Student: The target is a DUF4352 domain-containing protein from Streptomyces, possibly just one domain of it: MKPPEPAVQTGVTIAATKTAFKPGILHDGGVFTSVQVTVTNNGDEKISINPLYFAITDTDESRHTAKLGEDKSQMDTTDLAPGENITGVITGEGSFTPKYVTYIDGLFGADVRGNVS

The starting design is a 93-residue minibinder: DEIEERVEEFIDILRELAEDLLAAARRKKINKKVRKAFRLLVMSAKNLREELEDYYKNRGEKPDGSDPEEVEEFYEFKEEFDEFDEIIEELLQ

Predicted complex (target, then binder):
Amino acid sequence: MKPPEPAVQTGVTIAATKTAFKPGILHDGGVFTSVQVTVTNNGDEKISINPLYFAITDTDESRHTAKLGEDKSQMDTTDLAPGENITGVITGEGSFTPKYVTYIDGLFGADVRGNVS
Amino acid sequence: DEIEERVEEFIDILRELAEDLLAAARRKKINKKVRKAFRLLVMSAKNLREELEDYYKNRGEKPDGSDPEEVEEFYEFKEEFDEFDEIIEELLQ
Repeated sequence: MKPPEPAVQTGVTIAATKTAFKPGILHDGGVFTSVQVTVTNNGDEKISINPLYFAITDTDESRHTAKLGEDKSQMDTTDLAPGENITGVITGEGSFTPKYVTYIDGLFGADVRGNVS
Repeated sequence: DEIEERVEEFIDILRELAEDLLAAARRKKINKKVRKAFRLLVMSAKNLREELEDYYKNRGEKPDGSDPEEVEEFYEFKEEFDEFDEIIEELLQ
């Protein structure tokens, strides 16, 4: 199987780093793994950012859907104009070692991936 | 099929957030930060709802020919969103 190709939506990049989980006001126990994600729009069109559309894949190739409301620095839902970037945290339930973050630009949009460093 | 799985995932994520928000409201932890989290639910759900509405419009003039499972799922989502909207309006007053 060939490795997945980068997203076809050129100009959008994702930088990701593992970060400490920092409980937000809705947190009421449990274990979570947080990744700080920066999305940069180097394209010439506005894109939408929705934390719902992020997922984290760990080093065991298990996929973790975004858990909203847990980390105090969680990524906001917003638009990102050309030349802008945004940084926020995406969190998955449980304790795992993140490998990469995937973002879907909308429900039907192309996947964009960023390795976690 | 892949779209349906994705939509079900997103609905589950939104339900979990809504449950956490309701629990916070019941504990009388309504404050500016909780209101901000309510706004996250509203904006994320609205974005998904709009994409689903566009999806059904594009398949669109086949309401009777639509896959019954897809139509049923849309009405279930709509009821959830309407309920969330009512709660959120009351809390954001």

Where do they meet?

Tutor: The binder's first two helices lie across a site made mostly of loops. The target offers hydrophobic patches at I25 and L26, around L52, Y53 and L68, and at L107 and F108, with polar N50 and T77 and charged R63 and K67 nearby. All structures and binding changes here come from computation, not measurement.

Student: In helix 1, binder R6 lies against target I104 and L107 and hydrogen-bonds to the L107 backbone. Binder L17 touches target L68, while K36 has no stable contact. If we make R6Y, L17I and K36A, do we lose affinity?

Tutor: Yes, predicted affinity falls sharply, and the variant cannot be placed reliably on the target. Losing the arginine's hydrogen bond may contribute, but the three mutations cannot be separated here.

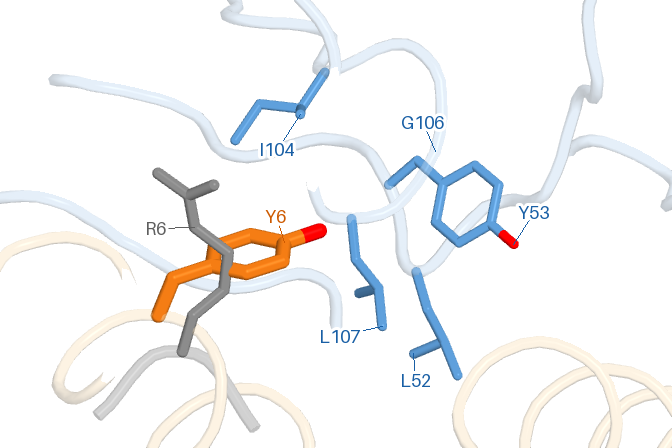
R6Y near target I104 and L107, with the old side chain gray, the new one orange and target residues blue. Dashes in these pictures mark polar contacts in a single prediction; a bond that most other predictions lack is treated as absent in the text.

Student: Binder L14, in helix 1, rests on target L52. After L14F, does the binder attach better?

Tutor: Yes, it is predicted to attach much better. Oddly, F14 makes no lasting target contact. Binder R6 gains a hydrogen bond to the target's G109 backbone and a salt bridge with D111, so the larger ring may act indirectly, by adjusting how the helices sit. This becomes the parent sequence, the best so far and the base for further mutations.

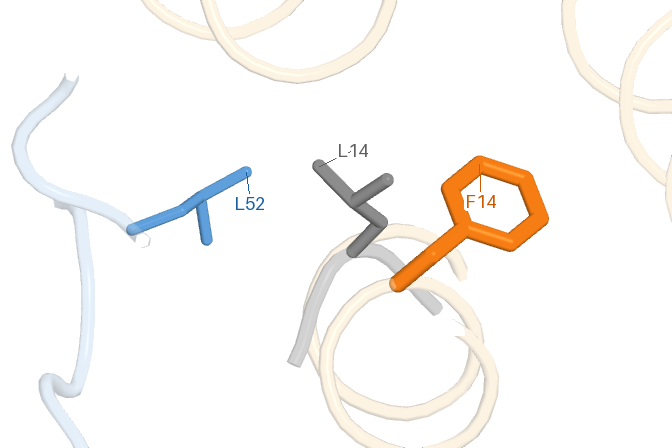
L14F beside target L52.

Student: Binder Y55, in helix 2, leans on target F108. Predict the consequence of Y55F for target engagement.

Tutor: Probably no change in engagement. F55 touches target L107 and F108, suggesting that the ring does the work and the hydroxyl is dispensable. The parent sequence keeps Y55.

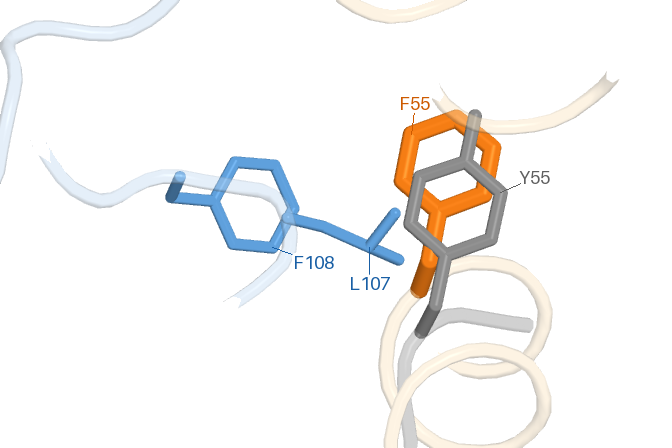
Y55F with target L107 and F108.

Student: Binder F10, in helix 1, contacts target Y53, I104 and L107. Binder K29, in a loop, and P63, in helix 2, lack stable contacts. How does the variant with F10R, K29I and P63Y fare?

Tutor: It fares better in the prediction. R10 still lies against target Y53 and L107, and adds hydrogen bonds to the backbone of I104 and G106. Arginine can pack with its stem while its tip reaches carbonyl oxygens. That is a plausible explanation, though I29 and Y63 could help without touching the target. All three enter the parent sequence.

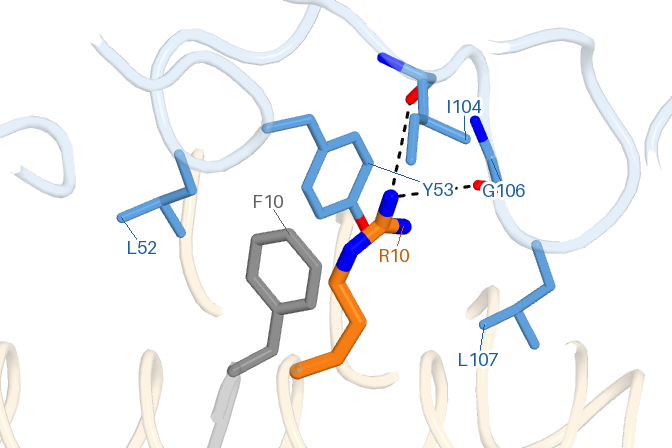
F10R among target Y53, I104, G106 and L107.

Student: Binder K28, in the loop, touches target L26 and hydrogen-bonds to the backbone of I25 and H27. In helix 2, binder S44 hydrogen-bonds to target N50 and T77 and touches L52, while the binder's own L52 meets target L107. Is the variant with K28E, S44L and L52Y worse at binding?

Tutor: Yes, it is computed to be far worse, with no dependable binding arrangement. Glutamate cannot donate lysine's hydrogen bonds, and leucine lacks serine's hydroxyl, but any of the three could be responsible.

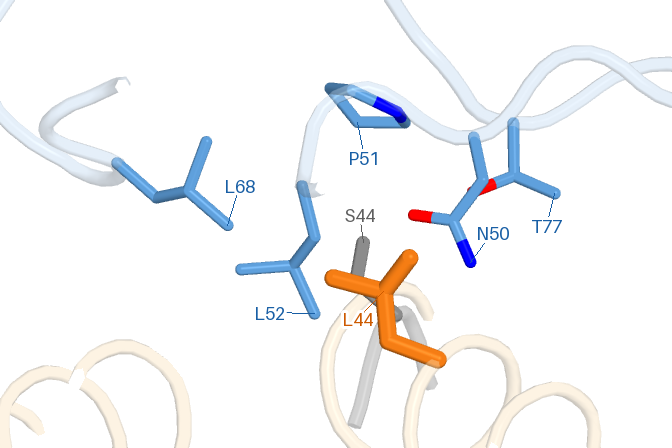
S44L near target N50, L52 and T77.

Student: Binder N58, in helix 2, has no consistent target contact. Judge N58M: does binding drop?

Tutor: Yes, predicted binding drops steeply. M58 reaches target F108, while binder K28 loses its hydrogen bond to target I25. The contacts don't explain so large a fall, but an added hydrophobic contact is evidently no guarantee of improvement.

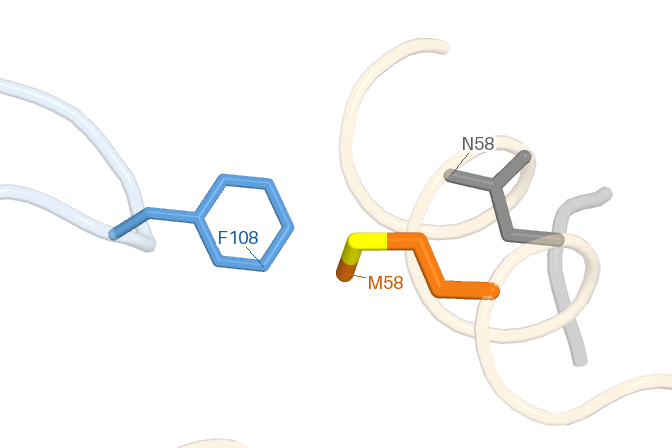
N58M beside target F108, with the old binder overlaid on the new pose.

Student: In helix 1, binder L17 sits against target L52 and L68, while E5 and A25 make no stable contact. If we make E5R, L17Y and A25H, do we lose affinity?

Tutor: Yes, modelled affinity falls a long way. Y17 touches target L68 and G69 but leaves L52, R5 brings positive charge near target R63, and H25 finds no partner. Repulsion and a poorly fitting ring are both candidates.

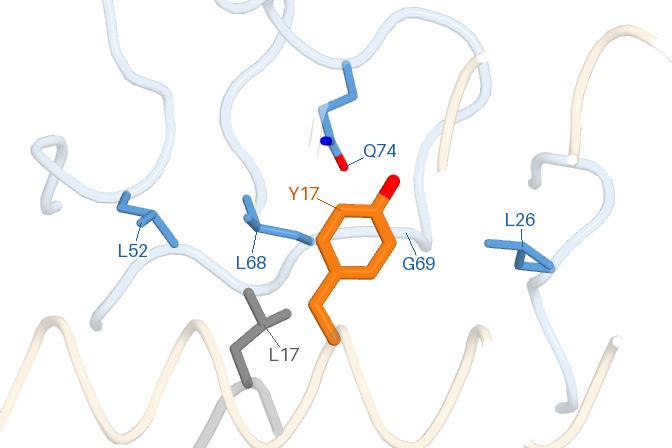
L17Y near target L52, L68 and G69.

Student: Binder R27, in helix 1, forms a salt bridge with target D28. Does the binder attach better after R27K?

Tutor: No, it is predicted to attach about as before. K27 only grazes target D28, so this bridge probably contributes little. The parent sequence keeps R27.

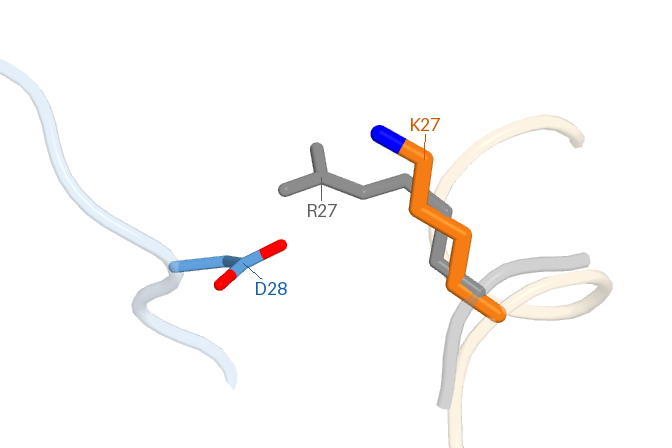
R27K beside target D28.

Student: Binder N47, in helix 2, hydrogen-bonds to target N50 and touches T77. Binder E16 just brushes target T65, and E5 has no stable contact. Predict the consequence of E5R, E16D and N47E.

Tutor: Probably much weaker engagement. The binder shifts, E47 loses the hydrogen bond and only skims target N50 and Y53, and D16 scarcely reaches K67. R5 again approaches target R63, so either repulsion or the lost bond might matter.

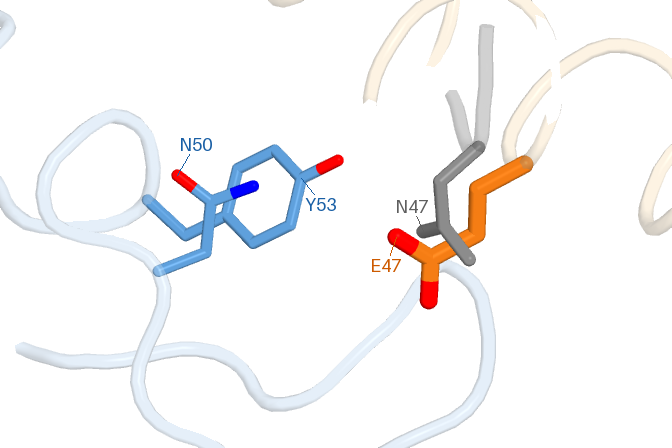
N47E near target N50 and Y53, with the old binder overlaid on the new pose.

Student: Binder R6 now hydrogen-bonds to the backbone of target L107 and G109, besides lying against I104 and L107. How does R6Y fare alone?

Tutor: It fares worse in the prediction. Y6 keeps only the contact with target I104, and binder R10 loses its bond to target G106. This loop seems to suit a flexible side chain that can donate several hydrogen bonds, which tyrosine cannot.

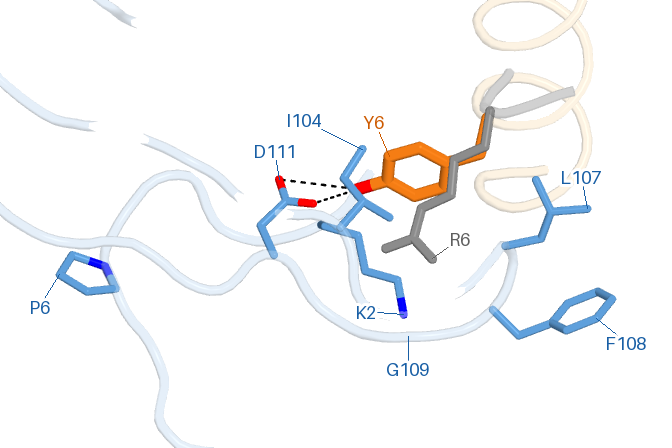
R6Y near target I104, L107 and G109.

Student: Binder R10 bonds to the backbone of target I104 and G106 and touches Y53 and L107. In helix 2, binder A37 and F38 both meet target L26. Is the variant with R10F, A37V and F38G worse at binding?

Tutor: Yes, far worse by prediction. F10 keeps the packing but loses the hydrogen bonds, V37 hardly reaches target L26 and Q74, and G38 loses contact. Binder K28 and L41 also leave target L26. This fits a role for arginine at position 10, but the disruption around L26 could equally explain it.

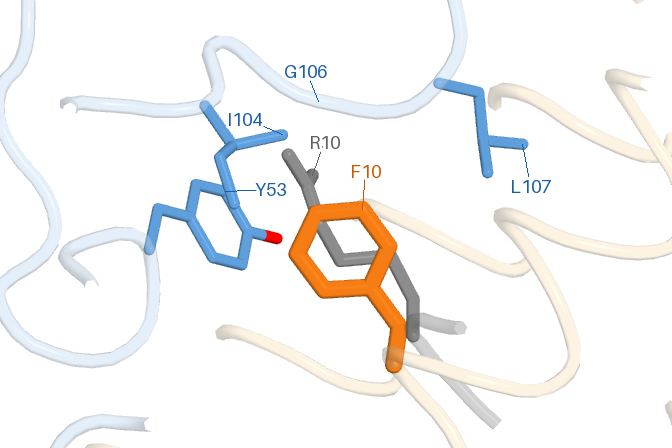
R10F among target Y53, I104, G106 and L107.

Student: Binder L48, in helix 2, nestles against target L52 and Y53. Judge L48I: does binding drop?

Tutor: Yes, computed binding drops sharply. I48 retains only target L52, and neighbouring binder N47 loses its contacts with target N50 and T77. Isoleucine is the same size but branches closer to the backbone, so shape probably matters here.

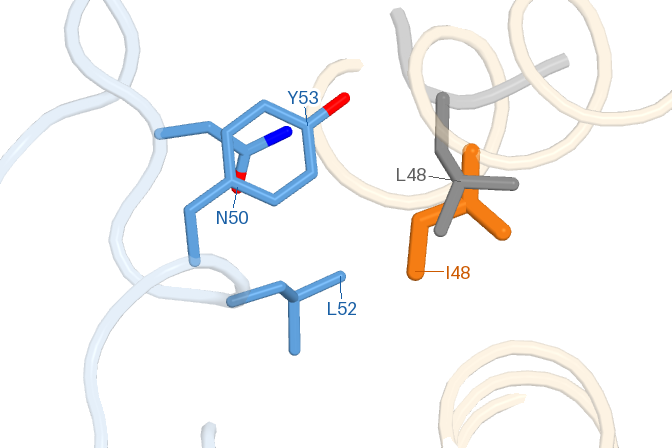
L48I with target N50, L52 and Y53.

Student: Binder K28 holds the target's I25–H27 loop, binder L52 touches target L107, and binder E16 brushes target T65. If we make E16Q, K28D and L52Y, do we lose affinity?

Tutor: Yes, predicted affinity falls greatly. Neither D28 nor Y52 on the binder keeps a stable contact, and Q16 only grazes target K67. An acid is a poor partner for backbone carbonyls, but both variants with an acid at 28 also carry L52Y, so the cause stays open.

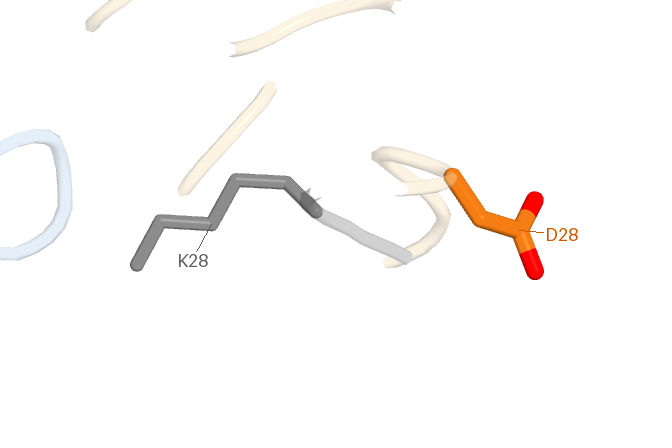
K28D, with the old binder overlaid on the new pose and no target residue close enough to draw.

Student: Binder E2, at the start of helix 1, has no lasting contact. Does the binder attach better after E2I?

Tutor: No, the prediction is about as before. I2 touches target P6, a contact presumably too peripheral to matter. The parent sequence keeps E2.

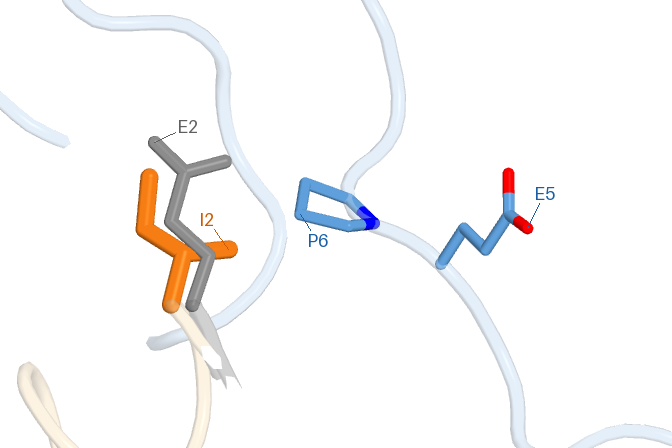
E2I near target E5 and P6.

Student: Binder I3 touches target F108, binder E9 forms a salt bridge with target R63, and binder A37 meets target L26. Predict the consequence of I3V, E9R and A37V.

Tutor: Probably far weaker engagement, and no reliable placement emerges. E9R swaps a complementary charge for a repelling one, making it a natural suspect, though the two valines may contribute too.

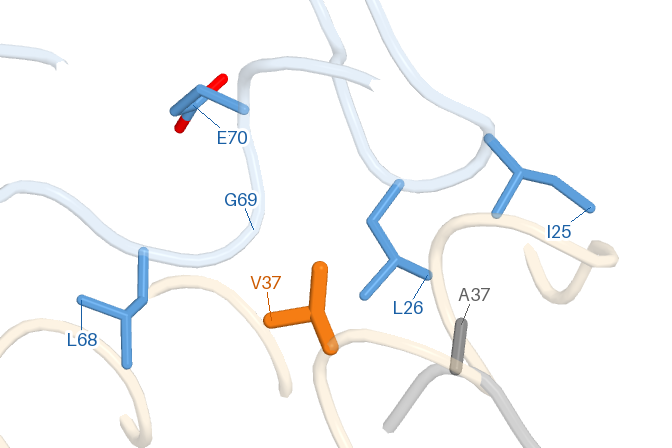
A37V near target I25, L26 and L68, with the variant overlaid on the earlier design's pose.

Student: Binder S44 hydrogen-bonds to target N50 through its backbone, also bonds to T77, and touches L52. How does S44F fare?

Tutor: It fares much worse in the model. F44 lies against target L52 and Y53, but the hydrogen bonds disappear and the binder shifts, losing contacts with target I25 and L26. Together with the S44L variant, this suggests a tight spot suited to a small polar residue.

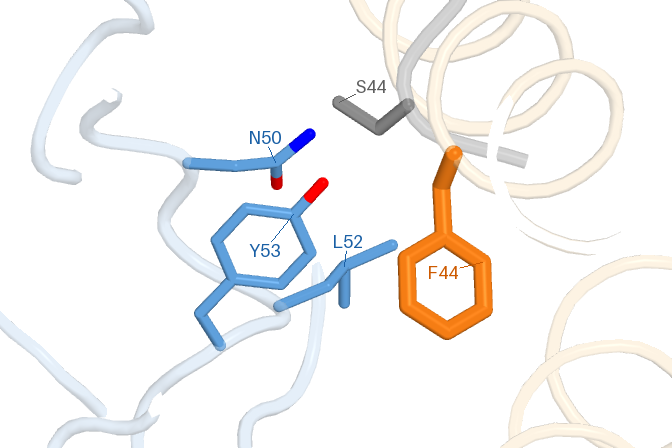
S44F near target N50, L52 and Y53, with the old binder overlaid on the new pose.

Student: Binder N47 hydrogen-bonds to target N50 and touches T77. Is the N47D variant worse at binding?

Tutor: Yes, it is predicted to be worse. D47 loses the bond and only brushes target N50, Y53 and T77. Aspartate has nearly the same shape but is charged and lacks the amide donor, so a neutral amide seems preferable, consistent with the N47E variant.

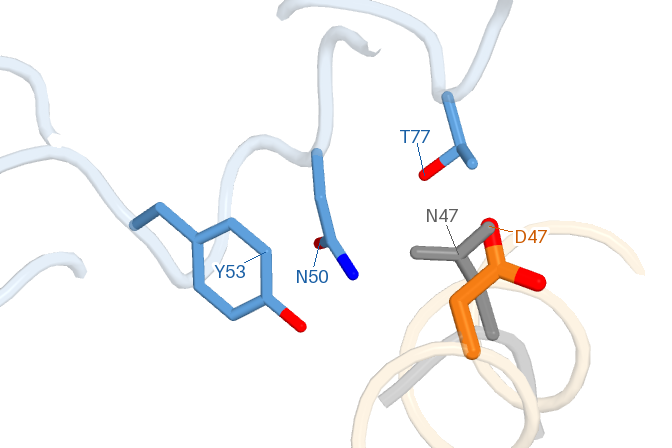
N47D among target N50, Y53 and T77.

Student: Which design is best overall?

Tutor: The one carrying L14F, F10R, K29I and P63Y. It is predicted to bind far better than the start, with a confidently modelled interface: DEIEERVEERIDIFRELAEDLLAAARRKIINKKVRKAFRLLVMSAKNLREELEDYYKNRGEKYDGSDPEEVEEFYEFKEEFDEFDEIIEELLQ

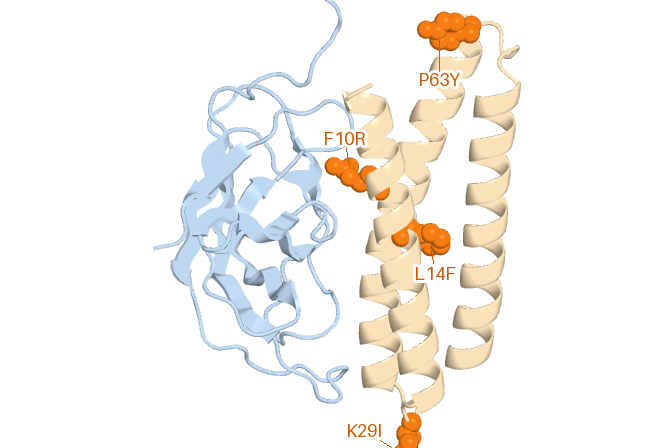
The final complex, with the target pale blue, the binder pale orange and side chains that differ from the start as orange spheres.

Student: So what does this target want from a binder?

Tutor: The predictions favor arginine at binder position 6, and probably 10, to pack against the target's I104–G109 loop and hydrogen-bond to its backbone. Around target N50, L52, Y53 and T77, they favor small polar S44, neutral N47 and leucine at 48. Phenylalanine at 14 helps, apparently indirectly, and either tyrosine or phenylalanine serves at 55.

With less certainty, since these changed only in combinations, they favor keeping binder E9 opposite target R63, binder L17 against target L52 and L68, binder L52 against target L107, and binder K28, A37 and F38 around target L26.

They disfavor bulk at 44, an acid at 47, isoleucine at 48, methionine at 58 and, tentatively, positive charge near target R63. Added hydrophobic contact is a poor trade when it costs the hydrogen bonds that seem to position the helices.